Q: The target is a DUF503 domain-containing protein: MVVASQTWELSLHGCASLKQKRSVIRSLRDRLRSKFNVSVAETGLQDVHARALLTIAVVSSDGRLVQSVLDKADRLVEEHGVATIVRVDREVY
The starting minibinder is: SKSKKEIIKAGLKVLFKNPGSREVLKEALESPPLEGLIIILVLLKESEDPEAQELAEFIKEALQGGEAEKVAKKVKKILKEMFKSS

Backbone model:
Amino acid sequence: MVVASQTWELSLHGCASLKQKRSVIRSLRDRLRSKFNVSVAETGLQDVHARALLTIAVVSSDGRLVQSVLDKADRLVEEHGVATIVRVDREVY
Amino acid sequence: SKSKKEIIKAGLKVLFKNPGSREVLKEALESPPLEGLIIILVLLKESEDPEAQELAEFIKEALQGGEAEKVAKKVKKILKEMFKSS
Repeated sequence: MVVASQTWELSLHGCASLKQKRSVIRSLRDRLRSKFNVSVAETGLQDVHARALLTIAVVSSDGRLVQSVLDKADRLVEEHGVATIVRVDREVY
Repeated sequence: SKSKKEIIKAGLKVLFKNPGSREVLKEALESPPLEGLIIILVLLKESEDPEAQELAEFIKEALQGGEAEKVAKKVKKILKEMFKSS
């Protein structure tokens, strides 16, 4: 089994409230889950409306599939349009 | 010396005290065991508390040593107990 995480620190330009943030984050989570069937969670900065830490967990027996999912998820988040990626932390265990 | 159960309980308690982390713990509990364990590990890494850091290291060692499934099930069991008593 290959086990990996990828955490994005996001800048949520235009979010003026935690309610608006929750809507944006929910949209990203739903798309990631639907496209890749991965576990997704907001793992930090929960009290900050203009920023978020968003994490996916990927588990597969196929390490090439894990790498592919992480790369494609990164592009999905980058192209979403309402969030800017400030940094990415990828860990493979 | 601390037992594995004591290390797990202490680290989870740090996360459980924070409302934001507690909501994520509830979601992790409903995830497949290994995926939930990884989400918990990432939460622990964001904490500066020594007990959270100790559990993070324990989980990292389990992942590297092939014990991850066993640790994930134990973490899930203890976490369920914590939610039942809260």

A: Every structure and binding outcome here is a computational prediction, not an experimental measurement.

Q: Would p.Ser31Met likely compromise the binder's hold on the target?

A: Unlikely; the hold is predicted to tighten. Ser31, in a binder loop, only grazes target Ser39, whereas methionine packs against it, and binder Ile39 gains contact with target Thr55. The longer, nonpolar side chain probably fills the space better. This mutant becomes the parent sequence.

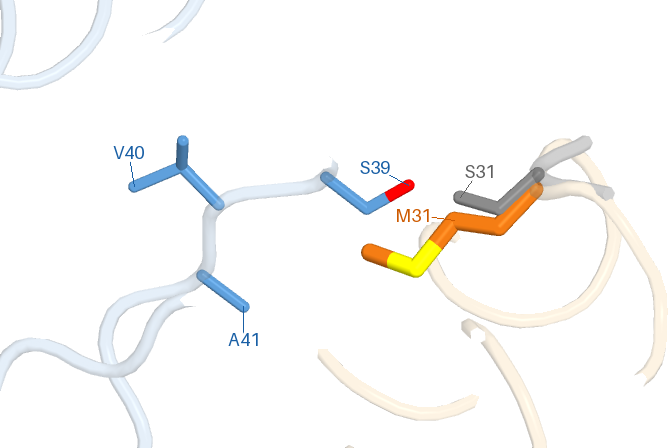
The p.Ser31Met change, with the old side chain gray, the new one orange, and target Ser39, Val40 and Ala41 blue. Dashes in these pictures mark polar contacts in a single prediction; the description keeps to bonds found in a majority of the models.

Q: Characterise the effect of p.Glu35Asp on binding.

A: Neutral: predicted binding is about the same, so the parent sequence stays. Glu35, on binder helix 3, hydrogen-bonds to the side chain and backbone of target Ser39 and lies against target Ala57 and Val59. The shorter aspartate gives up the backbone bond and Val59, but what remains apparently suffices.

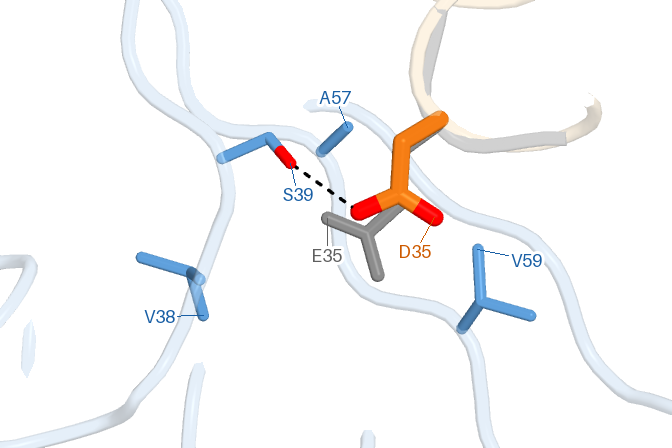
The p.Glu35Asp change beside target Ser39, Ala57 and Val59.

Q: Comment on whether p.Met31Ser/p.Glu35Ala/p.Val42Thr favours or disfavours binding.

A: It strongly disfavours predicted binding and is dropped. Binder Ser31 trades packing for a hydrogen bond with target Ser39, while binder Ala35 loses glutamate's bonds and scarcely reaches the target. On helix 3, Thr42 keeps valine's contacts with target Thr43 and Thr55. The losses around target Ser39 are a plausible cause, though the changes act together.

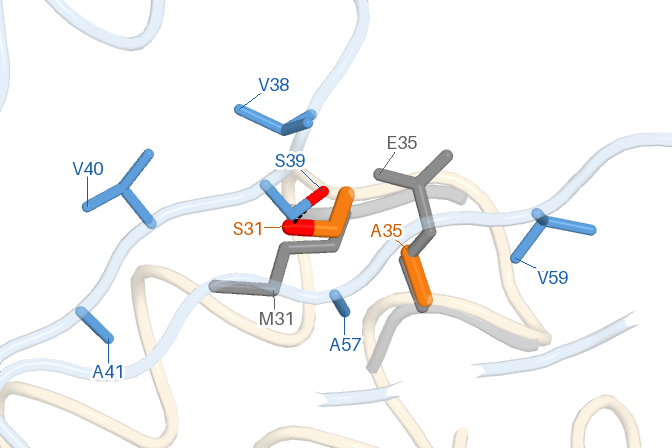
The p.Glu35Ala and p.Met31Ser changes near target Ser39, Ala57 and Val59.

Q: Is p.Met31Asn likely to loosen the binder's hold?

A: Yes, the modelled hold weakens, so Met31 stays. Asparagine touches target Ser39 and hydrogen-bonds to it, but binder Glu35 loses its own bonds there, and binder Ile39 leaves target Thr55. A polar residue here may compete with Glu35, whereas methionine complements it.

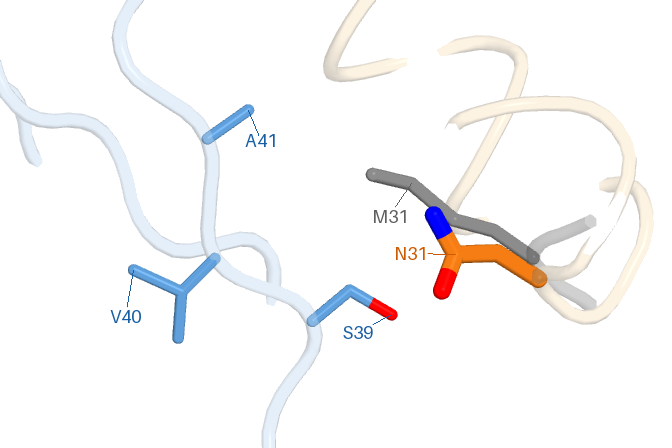
The p.Met31Asn change beside target Ser39, Val40 and Ala41.

Q: What is the effect of p.Leu41Gln/p.Lys45Ser/p.Lys60Met?

A: Very unfavourable: computed binding suffers greatly, and the parent sequence stands. There, helix 3 rests Leu41 on target Tyr93, and its Lys45 forms salt bridges with target Asp89 and Glu91. The mutant docks differently, with binder Gln41 bonding to target Ser39 and binder Ser45 finding no lasting partner. Position 60, on binder helix 4, goes from brushing target Tyr93 to packing against target Arg33. Losing a hydrophobic contact and a charge together may release this end of the helix.

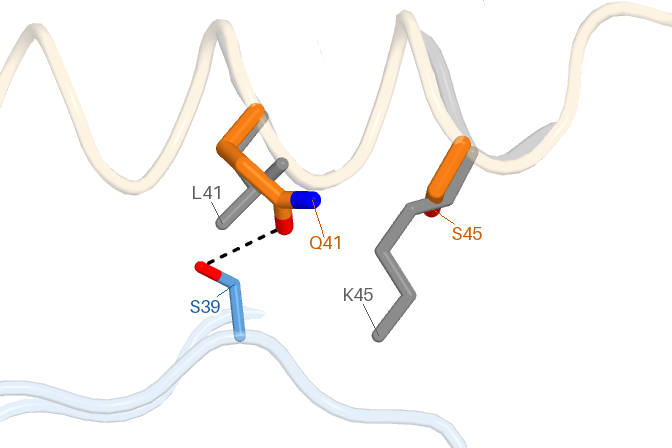
The p.Leu41Gln and p.Lys45Ser changes with target Ser39, the parent overlaid on the mutant's pose.

Q: Does p.Lys45Arg favour or disfavour binding?

A: It is predicted to do neither, and Lys45 is retained. Arginine keeps the salt bridge to target Glu91 but not the one to Asp89, suggesting that the Asp89 pairing is dispensable.

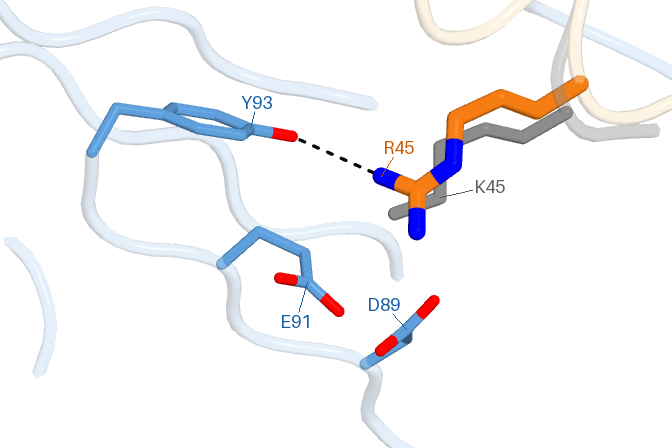
The p.Lys45Arg change near target Asp89, Glu91 and Tyr93.

Q: Would p.Leu63Ile likely compromise the hold on the target?

A: Unlikely; the expected hold stays about the same. Leu63, on binder helix 4, leans on target Tyr93. Isoleucine, similarly hydrophobic, does so too and also reaches target Val3, without evident benefit. The change is not kept.

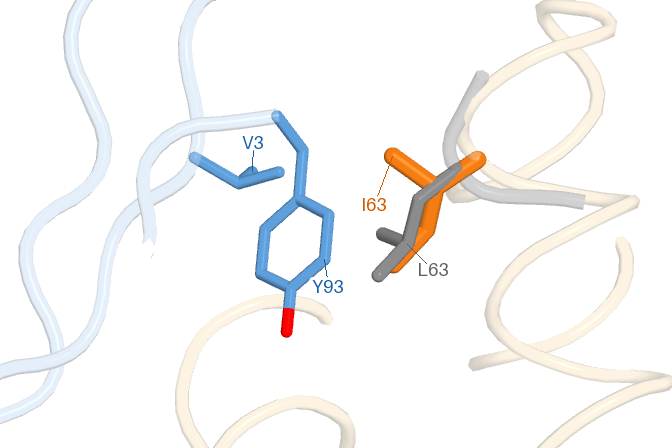
The p.Leu63Ile change beside target Val3 and Tyr93.

Q: Characterise the effect of p.Met31Gln/p.Leu34Ser/p.Ile38Phe.

A: Very unfavourable: predicted binding falls sharply, and the mutant is discarded. It cannot be placed reliably on the target, so its contacts are unknown. In the parent sequence, Met31 meets target Ser39, while helix 3 sets Leu34 against target Val59 and Ile38 among target Val3, Ser5, Ala57 and Tyr93. Making nonpolar positions polar while crowding in an aromatic ring could spoil that fit.

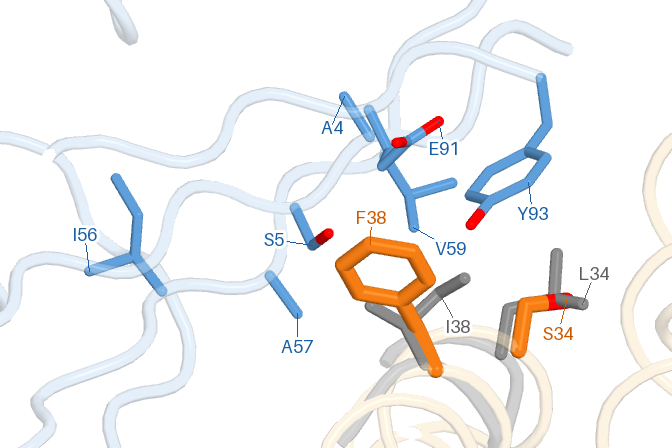
The p.Ile38Phe and p.Leu34Ser changes laid onto the parent's pose, near target Ser5, Ala57, Val59 and Tyr93.

Q: Comment on whether p.Ser21Lys/p.Glu35His/p.Gln64Lys helps or hinders binding.

A: It does neither in the predictions, leaving the parent sequence in place. Binder His35 reproduces glutamate's hydrogen bonds to target Ser39, keeps its packing and adds target Val38, so a negative charge seems unnecessary here. Binder Leu63 also picks up target Val3. Before and after, position 21 on binder helix 2 only skims target Gln46, and position 64 on helix 4 has no stable contact.

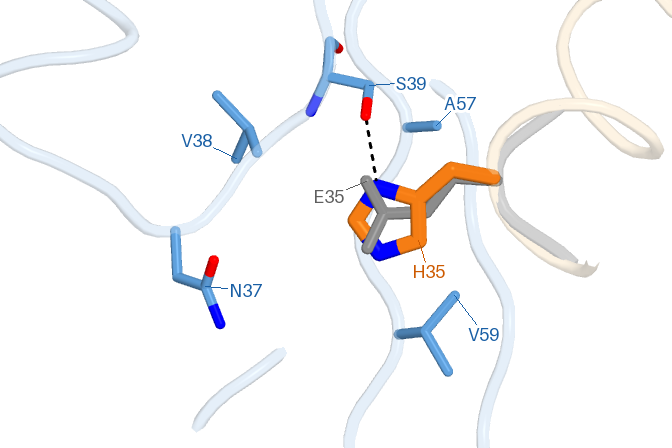
The p.Glu35His change among target Val38, Ser39, Ala57 and Val59.

Q: Would p.Leu63Gln be likely to weaken the hold?

A: Unlikely; the computed hold is much the same, and Leu63 stays. Glutamine still lies against target Tyr93 and adds target Val3. This position apparently accepts a polar side chain of similar size.

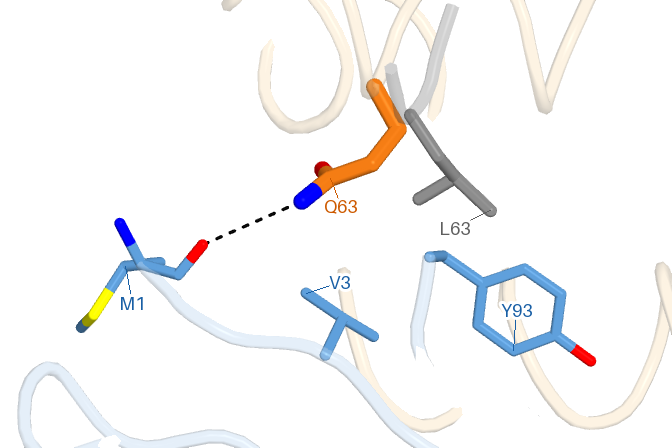
The p.Leu63Gln change near target Met1, Val3 and Tyr93.

Q: How would you characterise p.Glu27Met/p.Met31Arg/p.Ile38Phe?

A: Very unfavourable: modelled binding is far poorer, and nothing is carried forward. No dependable bound arrangement emerges. The changes remove the salt bridge from Glu27, on binder helix 2, to target Arg29, put a charge where Met31 meets target Ser39, and again enlarge binder Ile38. Any of these could contribute.

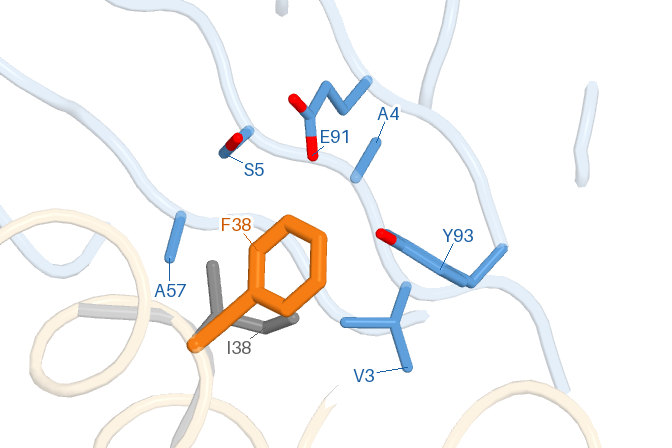
The p.Ile38Phe change with target Val3, Ser5, Ala57 and Tyr93.

Q: Does p.Glu35Asp/p.Ile38Phe/p.Leu41Ile favour or disfavour binding?

A: It heavily disfavours predicted binding and is set aside. The binder shifts: its Phe38 leaves isoleucine's site for target Val59, its Ile41 loses target Tyr93, and its Asp35 holds only target Ser39. Binder Met31 and Leu34 lose their packing, although helix 2 gains contact with target Ala41 and Thr43. Since Asp35 alone is tolerated, suspicion falls on the altered shapes at 38 and 41, or on the combination.

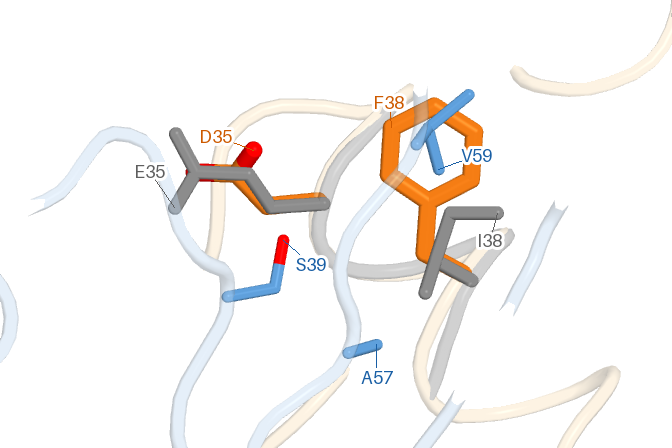
The p.Ile38Phe and p.Glu35Asp changes near target Ser39, Ala57 and Val59, the parent overlaid on the mutant's pose.

Q: Would p.Glu27Arg/p.Glu35Met/p.Ile39Leu likely compromise the binder's grip?

A: Yes, the predicted grip is far weaker, so the parent sequence remains. Binder Arg27 puts a positive charge beside target Arg29, replacing a salt bridge. Binder Met35 packs broadly but loses the hydrogen bonds to target Ser39, and binder Leu39 keeps target Thr55 and Ala57 while losing Ala41. Repulsion and lost bonds probably outweigh the added packing.

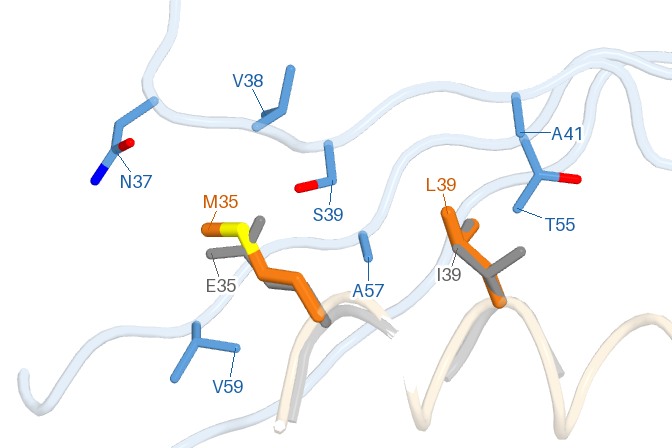
The p.Glu35Met and p.Ile39Leu changes beside target Ser39, Ala41, Thr55 and Ala57.

Q: Characterise the effect of p.Ile39Glu on binding.

A: Very unfavourable: computed binding suffers badly, and Ile39 stays. This helix 3 residue covers target Ala41, Thr55 and Ala57, while the glutamate mutant has no trustworthy placement. Burying a carboxylate against these small, uncharged strand residues would probably strip away its water with no opposite charge to compensate.

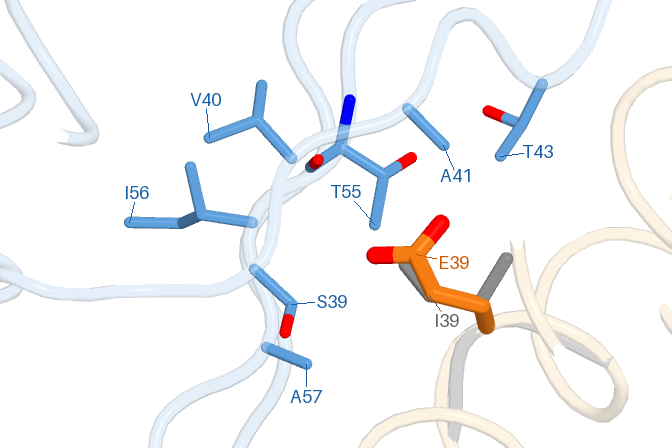
The p.Ile39Glu change laid onto the parent's pose, near target Ala41, Thr55 and Ala57.

Q: Comment on whether p.Pro32Gln/p.Ile38Asn/p.Lys60Met favours or disfavours binding.

A: It disfavours predicted binding and is not adopted. Binder Asn38 abandons isoleucine's site, bonding to target Ser39 and touching Val59. The binder slides, gaining helix 2 contacts but losing the packing of its Met31 and Leu34 and the bond from its Glu35 to the target backbone. Its Met60 reaches target Met1 and Val3, while its loop residue Gln32 loses proline's faint touch on target Ser39. Loss of a hydrophobic anchor at 38 may explain the slide, but that change is not isolated.

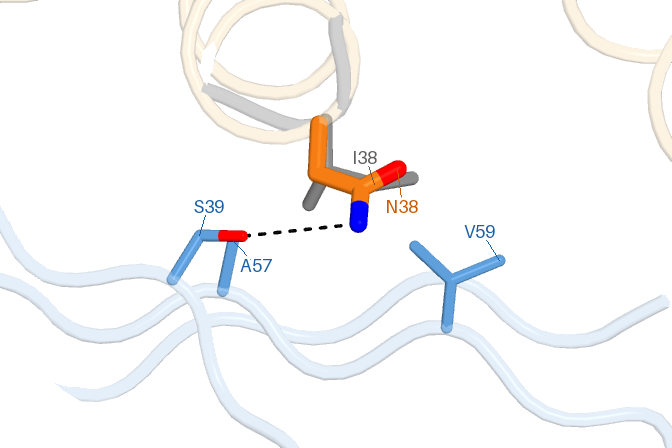
The p.Ile38Asn change near target Ser39, Ala57 and Val59, the parent overlaid on the mutant's pose.

Q: Is p.Glu27Met/p.Glu35Arg/p.Ile39Gln likely to compromise the hold?

A: Yes, severely in the predictions, and the parent sequence is kept. The binder sits differently: its Met27 has no steady partner in place of target Arg29, its Arg35 moves from target Ser39 to Thr7 and Thr43, and its Gln39 merely brushes target Tyr93. Giving up a salt bridge, hydrogen bonds and nonpolar packing at once probably leaves too little to fix the original orientation.

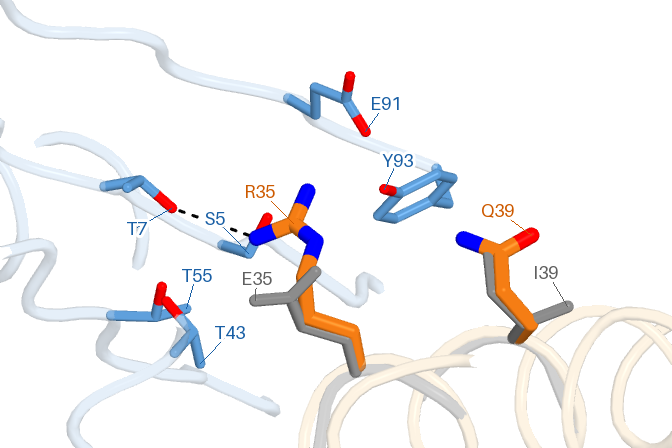
The p.Glu35Arg and p.Ile39Gln changes near target Thr7, Thr43 and Tyr93, the parent overlaid on the mutant's pose.

Q: What effect does p.Gly20Asn/p.Glu35His/p.Glu46Asn have?

A: Favourable: predicted binding improves, and this becomes the parent sequence. On binder helix 2, Gly20 hardly reaches target Gln46, whereas asparagine packs against it and hydrogen-bonds to Asp47 in the same target loop. On helix 3, Asn46 exchanges glutamate's contact with target Leu53 and salt bridge to Arg87 for a bond to the backbone of target Thr43. Binder His35 keeps the bonds to target Ser39 and adds Val38, and binder Leu63 gains target Val3. Because His35 also appears in a neutral mutant, the asparagines may supply the gain, but neither is tested alone.

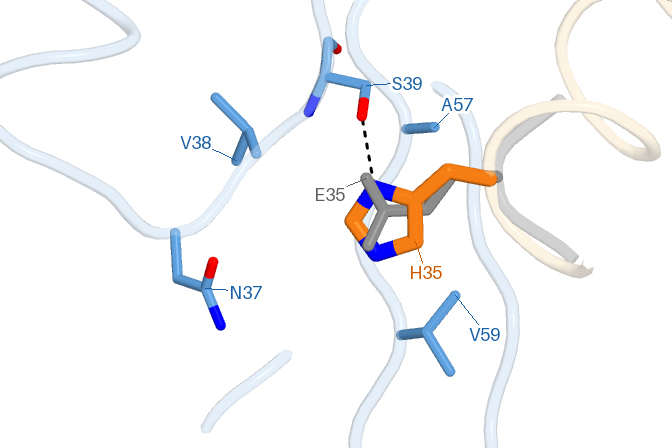
The p.Glu35His change beside target Val38, Ser39, Ala57 and Val59.

Q: Which design is best overall?

A: The one carrying p.Gly20Asn/p.Ser31Met/p.Glu35His/p.Glu46Asn, predicted to bind far better than the start, with a confidently modelled interface: SKSKKEIIKAGLKVLFKNPNSREVLKEALEMPPLHGLIIILVLLKNSEDPEAQELAEFIKEALQGGEAEKVAKKVKKILKEMFKSS

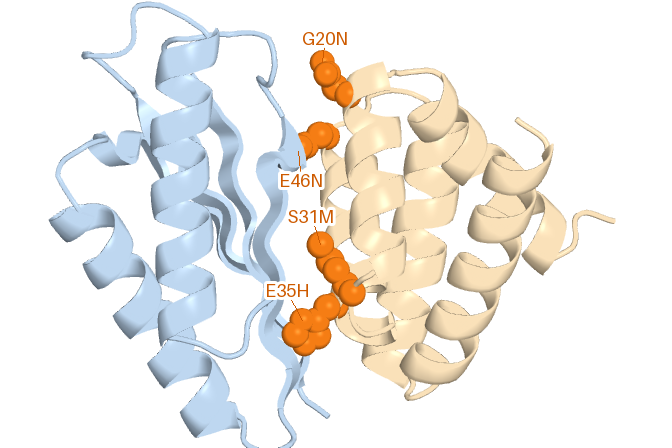
The whole final complex, target pale blue and binder pale orange, with side chains that differ from the start as orange spheres.

Q: What does this target want from a binder?

A: The predictions favour a helix that lays aliphatic side chains across the target's strands: binder Leu34, Ile38, Ile39, Leu41, Val42 and Leu43. At target Ser39, they favour methionine at binder position 31 and a hydrogen-bonding residue at 35, where histidine, glutamate and aspartate all serve. The best model also pairs binder Glu27 with target Arg29 and binder Lys45 with target Glu91, and makes hydrogen bonds through binder Asn20 and Asn46. Arginine can serve at 45, and isoleucine or glutamine at 63.

The predictions disfavour glutamate at binder position 39 and small polar residues at 31. On the less direct evidence of combined changes, they also discourage an aromatic or polar residue at 38, a positive charge at 27, and losing the bond between position 35 and target Ser39.